# Antibody variants against a bacterial 8-oxo-dGTP diphosphatase

The surface we are looking at belongs to a bacterial 8-oxo-dGTP diphosphatase, and consists of a helix, the strands beside it and the loop that ends the chain. The binder covering it was an antibody Fv. All structures and binding effects were computed, and none was measured.

Here is the target: MARSNKPHFHVTAGLLWQSGMVMITKRPEGSHLAGLWEFPGGKQEAGETLEECLEREIKEELGLEVRAEKLLLTVDHEYEDRFISLYFFLCAQLGGEPKPLECEEMRWVRPEDLTQYRFPPPDKKIIERLTMEYWSDGVVE

And here is the starting antibody: VH: QVQLVQSGAEVKKPGASVKVSCKAFGYTFIRYYIHWVRQAPGQGLEWVGWINPNRGTTNYAQKFQGRVTMTRDTSISTAYMELSRLRSDDTAVYYCARTQLLLPEHQIWGQGTMVTVSS VL: DIQMTQSPSSVSASVGDRVTIACRASESVSPDLNWYQQRPGKAPQLLIYAASSLRSGVPSRFSGSGSGTDFTLTINSLQPEDFATYYCQQIDDMPFTFGGGTKLEIK

The two are predicted to dock like this:
Amino acid sequence: MARSNKPHFHVTAGLLWQSGMVMITKRPEGSHLAGLWEFPGGKQEAGETLEECLEREIKEELGLEVRAEKLLLTVDHEYEDRFISLYFFLCAQLGGEPKPLECEEMRWVRPEDLTQYRFPPPDKKIIERLTMEYWSDGVVE
Amino acid sequence: QVQLVQSGAEVKKPGASVKVSCKAFGYTFIRYYIHWVRQAPGQGLEWVGWINPNRGTTNYAQKFQGRVTMTRDTSISTAYMELSRLRSDDTAVYYCARTQLLLPEHQIWGQGTMVTVSS
Amino acid sequence: DIQMTQSPSSVSASVGDRVTIACRASESVSPDLNWYQQRPGKAPQLLIYAASSLRSGVPSRFSGSGSGTDFTLTINSLQPEDFATYYCQQIDDMPFTFGGGTKLEIK
Repeated sequence: MARSNKPHFHVTAGLLWQSGMVMITKRPEGSHLAGLWEFPGGKQEAGETLEECLEREIKEELGLEVRAEKLLLTVDHEYEDRFISLYFFLCAQLGGEPKPLECEEMRWVRPEDLTQYRFPPPDKKIIERLTMEYWSDGVVE
Repeated sequence: QVQLVQSGAEVKKPGASVKVSCKAFGYTFIRYYIHWVRQAPGQGLEWVGWINPNRGTTNYAQKFQGRVTMTRDTSISTAYMELSRLRSDDTAVYYCARTQLLLPEHQIWGQGTMVTVSS
Repeated sequence: DIQMTQSPSSVSASVGDRVTIACRASESVSPDLNWYQQRPGKAPQLLIYAASSLRSGVPSRFSGSGSGTDFTLTINSLQPEDFATYYCQQIDDMPFTFGGGTKLEIK
């Protein structure tokens, strides 16, 4: 389909694992999609790779140094006013302790419990796929 | 080395059941789904379903609901597919595949099991 | 269920030719589209995932393209080992349906 008259945003999301749990963050009140949960990440800016974007956004949002290890899933989604391409990366934590610097709340959640949280529609597929993926702490590749 | 080894060929009469095994080697069995795919002689590939070996949960294509049962025994790293009330159009090679939808490169297929249903 | 339609069902070509195989989904599956090669008597082997990503070890003469509902596998400069049957598969939504296959035969 033609997309020439809607903006197209490229958004990264990180899968951070600890002790068989994945990190999710809650969007702050007053923001777009407030009250919904998401995986940490954000919109790509000019002049950076997707990996650089994700590493920057996680540091800004959680104060963590990470490496974007592997692109696991891409989801294209059309909202009324925009197209989104959402890129989910496996991340390795390089240093720091997570702090909720730009989100209302952060949580480590077992994959089987993700269905208890409300996520934006583009996140449905990654949640469905996480049920088997990373059962042990710190698995990268 | 990572591999899936399936049970040997089966010949069945209409109305019987067949149970195909798929034994995993060289990896942590519960970390990957096992998919089952069949292929009738001279025909294309048809997805039958999958099992989560950790939880034992399954999803079957609607065509097979009520006739297929997928199970596993984690103590011997083995997945099973049982198909009941067999008919001649169930004649096919049945494949198991280790798959991880987020890590497609990790996909490994068993050698296939021929199931022949003849009167 | 998402219907997957491949065309052509068979193609005859010579070593060195370029071949294009089409796959159409009944609804958008982008980018969750795999391509497989199957030699006679063997299990399928994944060639391409996520529409355009080559599996490690697959020759660069294979490429995948497309989005939404329309996808293409292209084989440049066919080699003797490329004569096989090719399948697309969507993994967007269960059941994870396959196309009907395209048999590539030597002319």

Numbering runs sequentially along each chain, without an antibody scheme. I'll call antibody residues heavy or light; residues with neither label belong to the target. Each design was made from the best so far, the working design, and compared with it.

1. The predicted effect of heavy Y33E on affinity was detrimental. This CDR-H1 tyrosine had rested against target M132. Glutamate is presumably a poor partner for a greasy methionine, but the variant could not be placed reliably enough to tell.

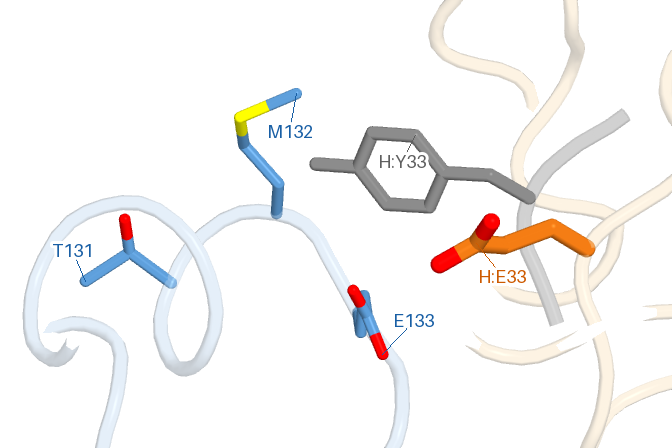
Heavy Y33E, with the old side chain gray, the new one orange, and target T131, M132 and E133 blue. In every panel, a dashed line is a polar contact in that particular model; the text goes by what most predictions agree on, which may be fewer bonds.

2. Carrying heavy Q100R, the antibody was predicted to bind better, and it became the working design. In CDR-H3, glutamine had hydrogen-bonded to target E133. Arginine instead bonded to the backbone of Y134 and V139 and lay against W135, so its reach and hydrogen-bond donors seemed to suit this loop. Heavy R31 also gained a salt bridge to target D137.

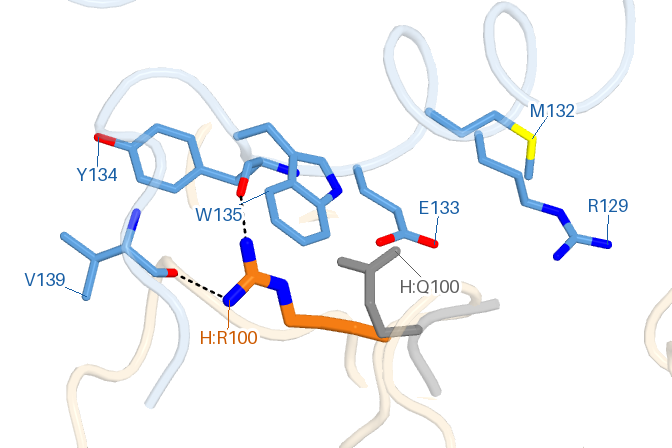
Heavy Q100R with target E133, Y134, W135 and V139.

3. Next came light D92W, modelled as binding more weakly than the working design. The CDR-L3 aspartate had formed a salt bridge with target K125. Tryptophan leaned on that lysine and made backbone hydrogen bonds to K125 and R129. Light D32 also lost its bridge to K125, and a new one from light D93 apparently did not compensate.

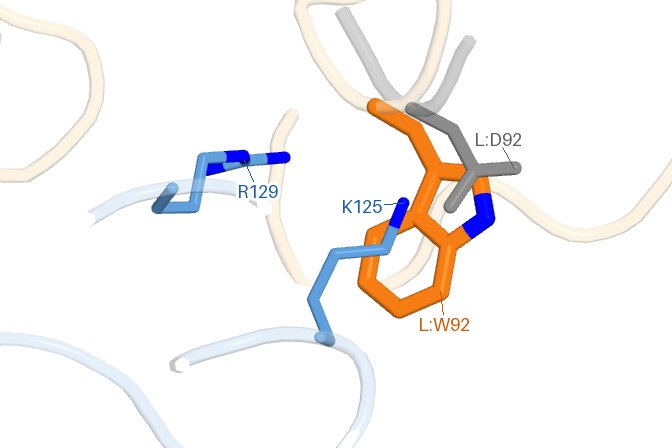
Light D92W with target K125 and R129.

4. Heavy H106D was expected to leave the antibody binding far less tightly. This CDR-H3 histidine had touched target E141 and hydrogen-bonded to its backbone. Aspartate may have been repelled by that acidic chain end, although no trustworthy structure emerged.

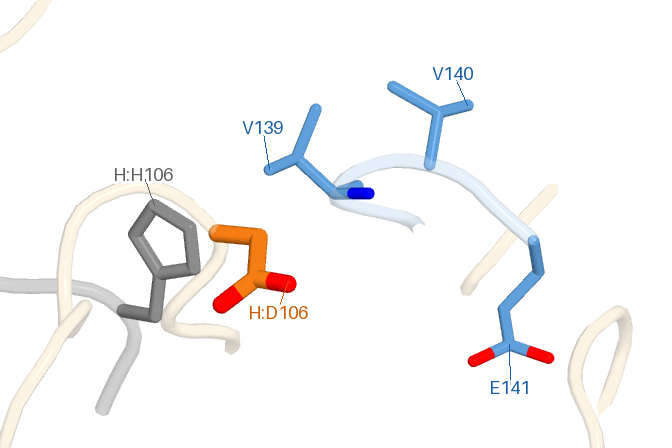
Heavy H106D with target V139, V140 and E141.

5. For heavy L103Y, little effect on affinity was expected, and leucine stayed. It had reached from CDR-H3 to target K70 and V140, whereas tyrosine found no lasting partner. The antibody shifted and lost contacts with target Y134, so the contacts did not explain the tie.

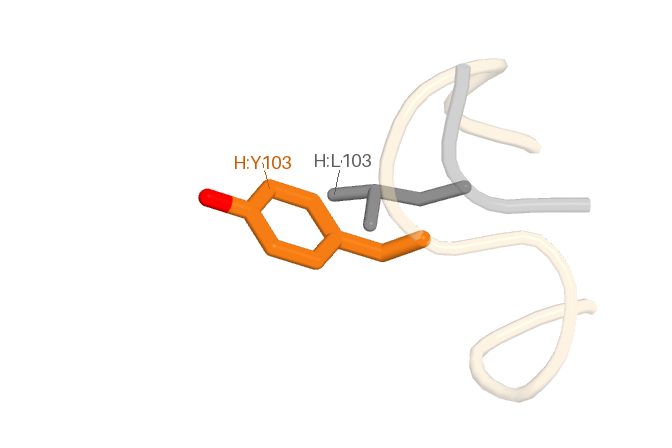
Heavy L103Y, with the earlier antibody superimposed on the new pose.

6. With light P31R, the antibody was computed to bind better, and the change was kept. Proline in CDR-L1 had only grazed target T74 and K125. Arginine lay along T74 and formed a salt bridge with D76, while light S30 gained a hydrogen bond to the D76 backbone. A long, positive side chain plausibly suited this acidic spot, though removing proline may also have helped.

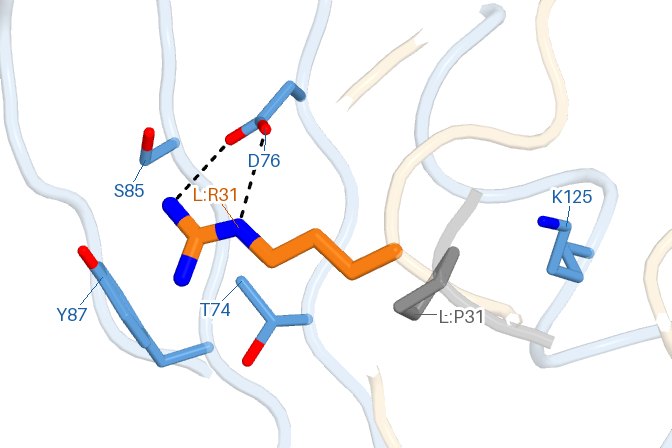
Light P31R with target T74, D76, S85 and K125.

7. Heavy R31K was evaluated, and predicted binding was about as strong as before. Both side chains at this CDR-H1 position touched target Y134 and E141. Lysine added a salt bridge to E141 without evident benefit, and was not kept.

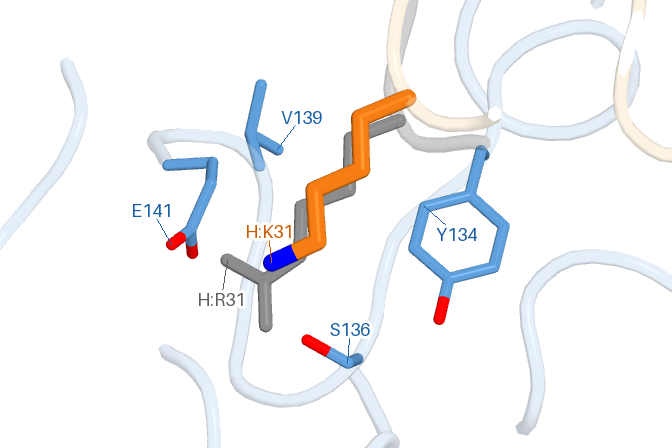
Heavy R31K with target Y134 and E141.

8. By prediction, heavy L102N left the antibody binding much less tightly. This CDR-H3 leucine had nestled among target L72, L73, I126, R129 and W135. The variant had no dependable pose, but a polar amide would likely fit badly in that largely hydrophobic pocket.

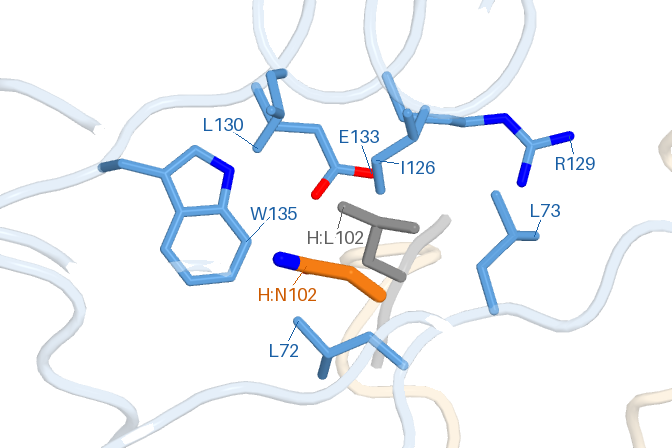
Heavy L102N, superimposed on the earlier pose, with target L72, L73, I126, R129 and W135.

9. The expected effect of heavy Y32T on affinity was negligible, and tyrosine remained. It had only brushed target E141 from CDR-H1, and threonine made no consistent contact, so there was probably little to lose.

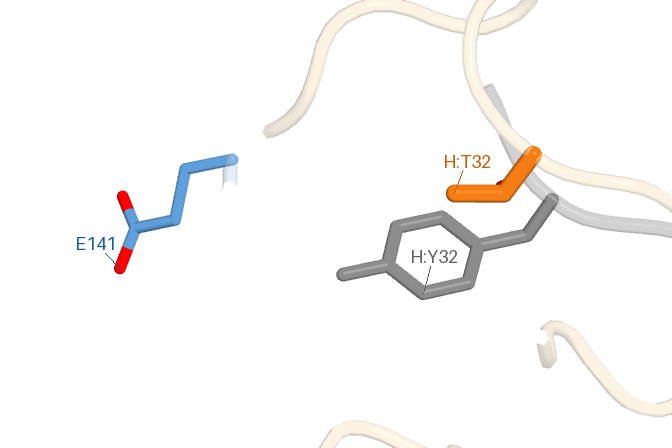
Heavy Y32T with target E141.

10. Carrying light D92W, now alongside light R31, the antibody was predicted to bind better, and it became the working design. As in design 3, light D93 took over the salt bridge to target K125, and tryptophan made backbone hydrogen bonds to K125 and R129. This time the ring also reached target V75. Only light P31R distinguished the two designs, so it may have helped seat the tryptophan against the strand.

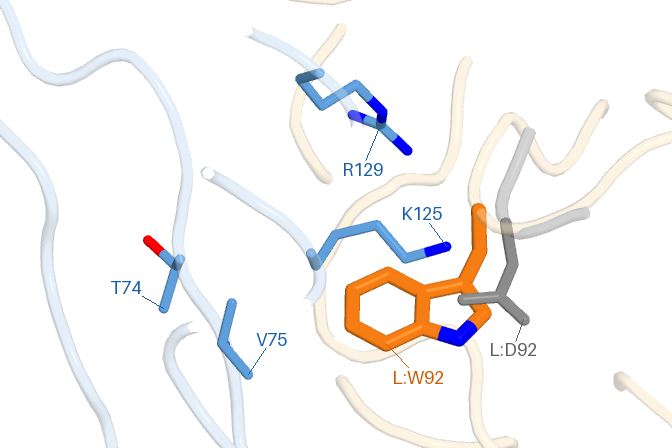
Light D92W with target T74, V75, K125 and R129.

11. Heavy L102N was evaluated again, and was modelled as binding far more weakly than the new working design. Leucine had touched target L72, I126, R129 and W135; asparagine retained only W135. Again, the pocket seemed to need a hydrophobic occupant.

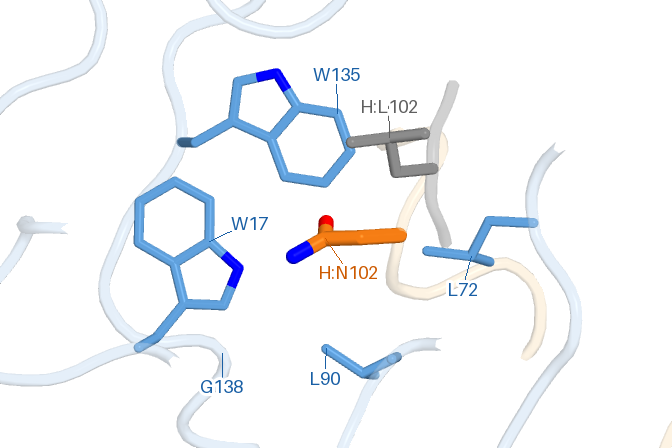
Heavy L102N, with the earlier antibody superimposed on the new pose, and target W17, L72, L90 and W135.

12. Heavy R100G was expected to loosen binding greatly. Arginine had lain against target E133 and W135 and bonded to the Y134 backbone, while glycine scarcely reached E133. The antibody shifted, and heavy Y33 and light W92 lost hydrogen bonds, suggesting that arginine had steadied the wider interface.

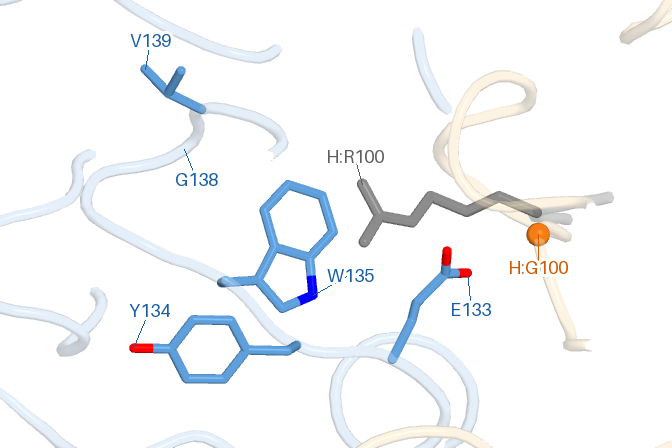
Heavy R100G with target E133, Y134 and W135.

13. No appreciable effect on affinity was predicted for light S30Q, so serine stayed in CDR-L1. Both residues hydrogen-bonded to the backbone of target D76. Glutamine gained contact with target V75 as light W92 lost it, perhaps an even trade.

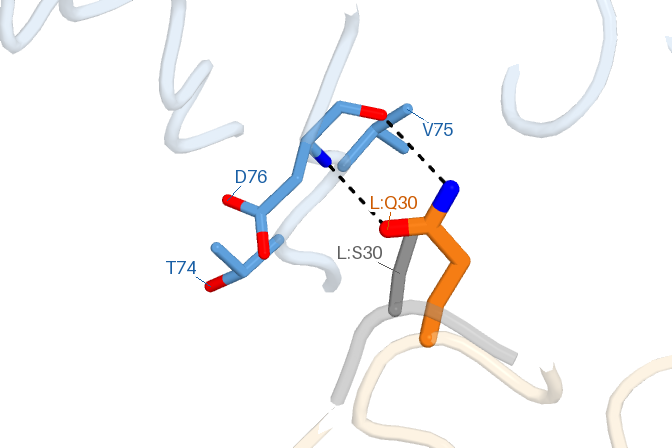
Light S30Q with target T74, V75 and D76.

14. With heavy N54Y, the antibody was computed to bind much like the working design, which stood. The CDR-H2 asparagine had touched target Y134, and tyrosine held no stable contact, suggesting that the original one contributed little.

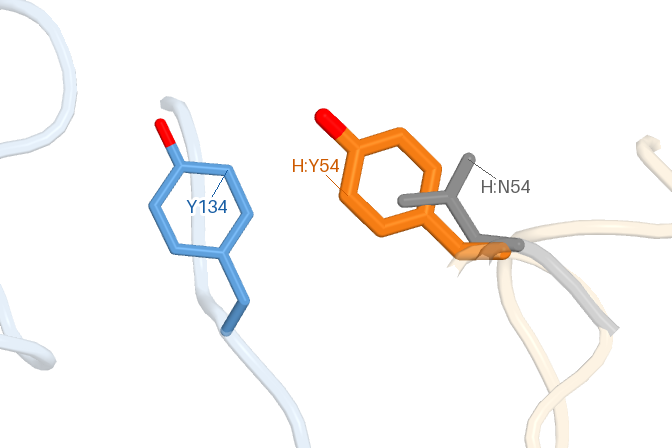
Heavy N54Y with target Y134.

15. Then came heavy L101E, predicted to bind far more weakly. Like leucine, glutamate at this CDR-H3 position rested on target R129 and made a backbone hydrogen bond to E133. But it also brought a negative charge close to E133, and repulsion was the likely cost.

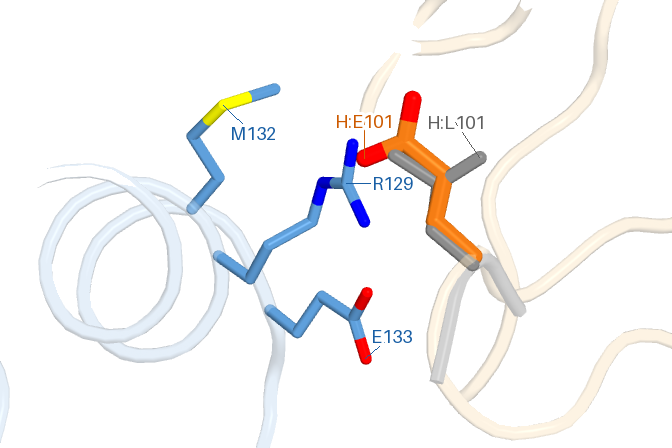
Heavy L101E with target R129, M132 and E133.

16. Heavy N54V was expected to leave binding about as tight, and was not adopted. Valine, like tyrosine, gave up the contact with target Y134 and found no regular replacement, again suggesting a tolerant position.

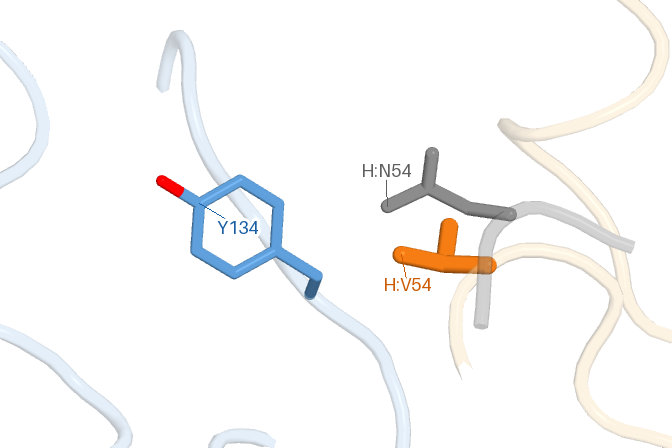
Heavy N54V with target Y134.

17. The predicted effect of light R31K on affinity was about nil, and arginine stayed. Lysine kept the contact with target T74 but lost the salt bridge to D76 and a hydrogen bond to S85, while light S67 gained a bond to D76. Arginine's particular bonds therefore appeared dispensable.

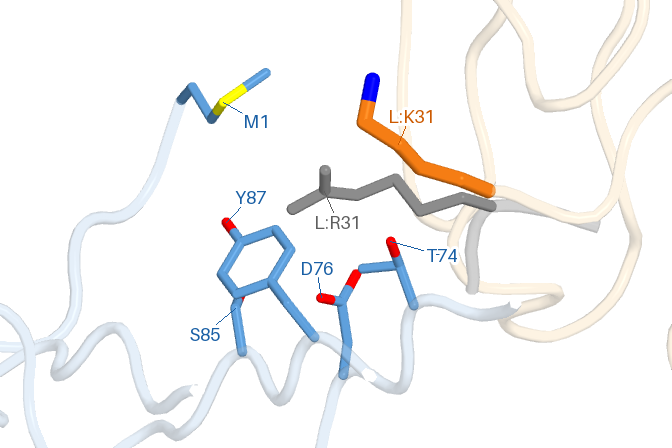
Light R31K with target T74, D76, S85 and Y87.

The best overall was design 10, carrying heavy Q100R + light P31R + light D92W. It was predicted to bind far better than the start, with a confidently modelled interface.

Here is its sequence: VH: QVQLVQSGAEVKKPGASVKVSCKAFGYTFIRYYIHWVRQAPGQGLEWVGWINPNRGTTNYAQKFQGRVTMTRDTSISTAYMELSRLRSDDTAVYYCARTRLLLPEHQIWGQGTMVTVSS VL: DIQMTQSPSSVSASVGDRVTIACRASESVSRDLNWYQQRPGKAPQLLIYAASSLRSGVPSRFSGSGSGTDFTLTINSLQPEDFATYYCQQIWDMPFTFGGGTKLEIK

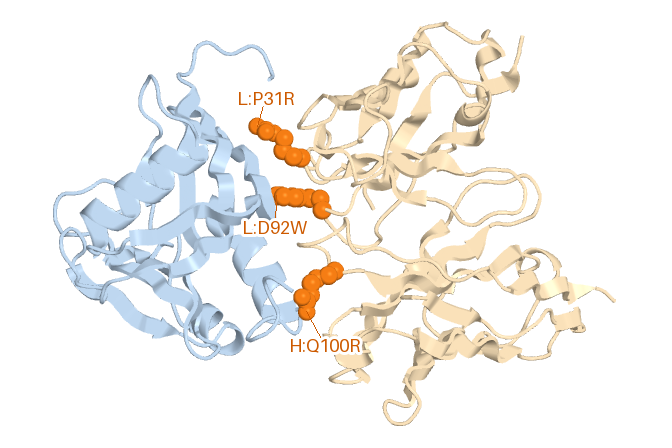
The final complex, with the target pale blue, the antibody pale orange and the changed side chains as orange spheres.

So what did this target want? In CDR-H3, the predictions favored arginine at heavy 100 to engage the target's terminal loop, an uncharged leucine at heavy 101 against R129, and a hydrophobic leucine at heavy 102 among L72, I126 and W135. They also favored keeping heavy Y33, against target M132, and heavy H106.

On the light chain, they favored a long, positive side chain at light 31, arginine or lysine, near target T74 and D76. Tryptophan at light 92, against target V75 and K125, helped only once light R31 was present, so a rejected change can deserve another try in a new background.

The predictions argued against acids at heavy 33, 101 and 106, a small polar residue at heavy 102, and removing the side chain at heavy 100. Heavy 31, 32, 54 and 103 and light 30 tolerated the changes tried, but offered no predicted gain.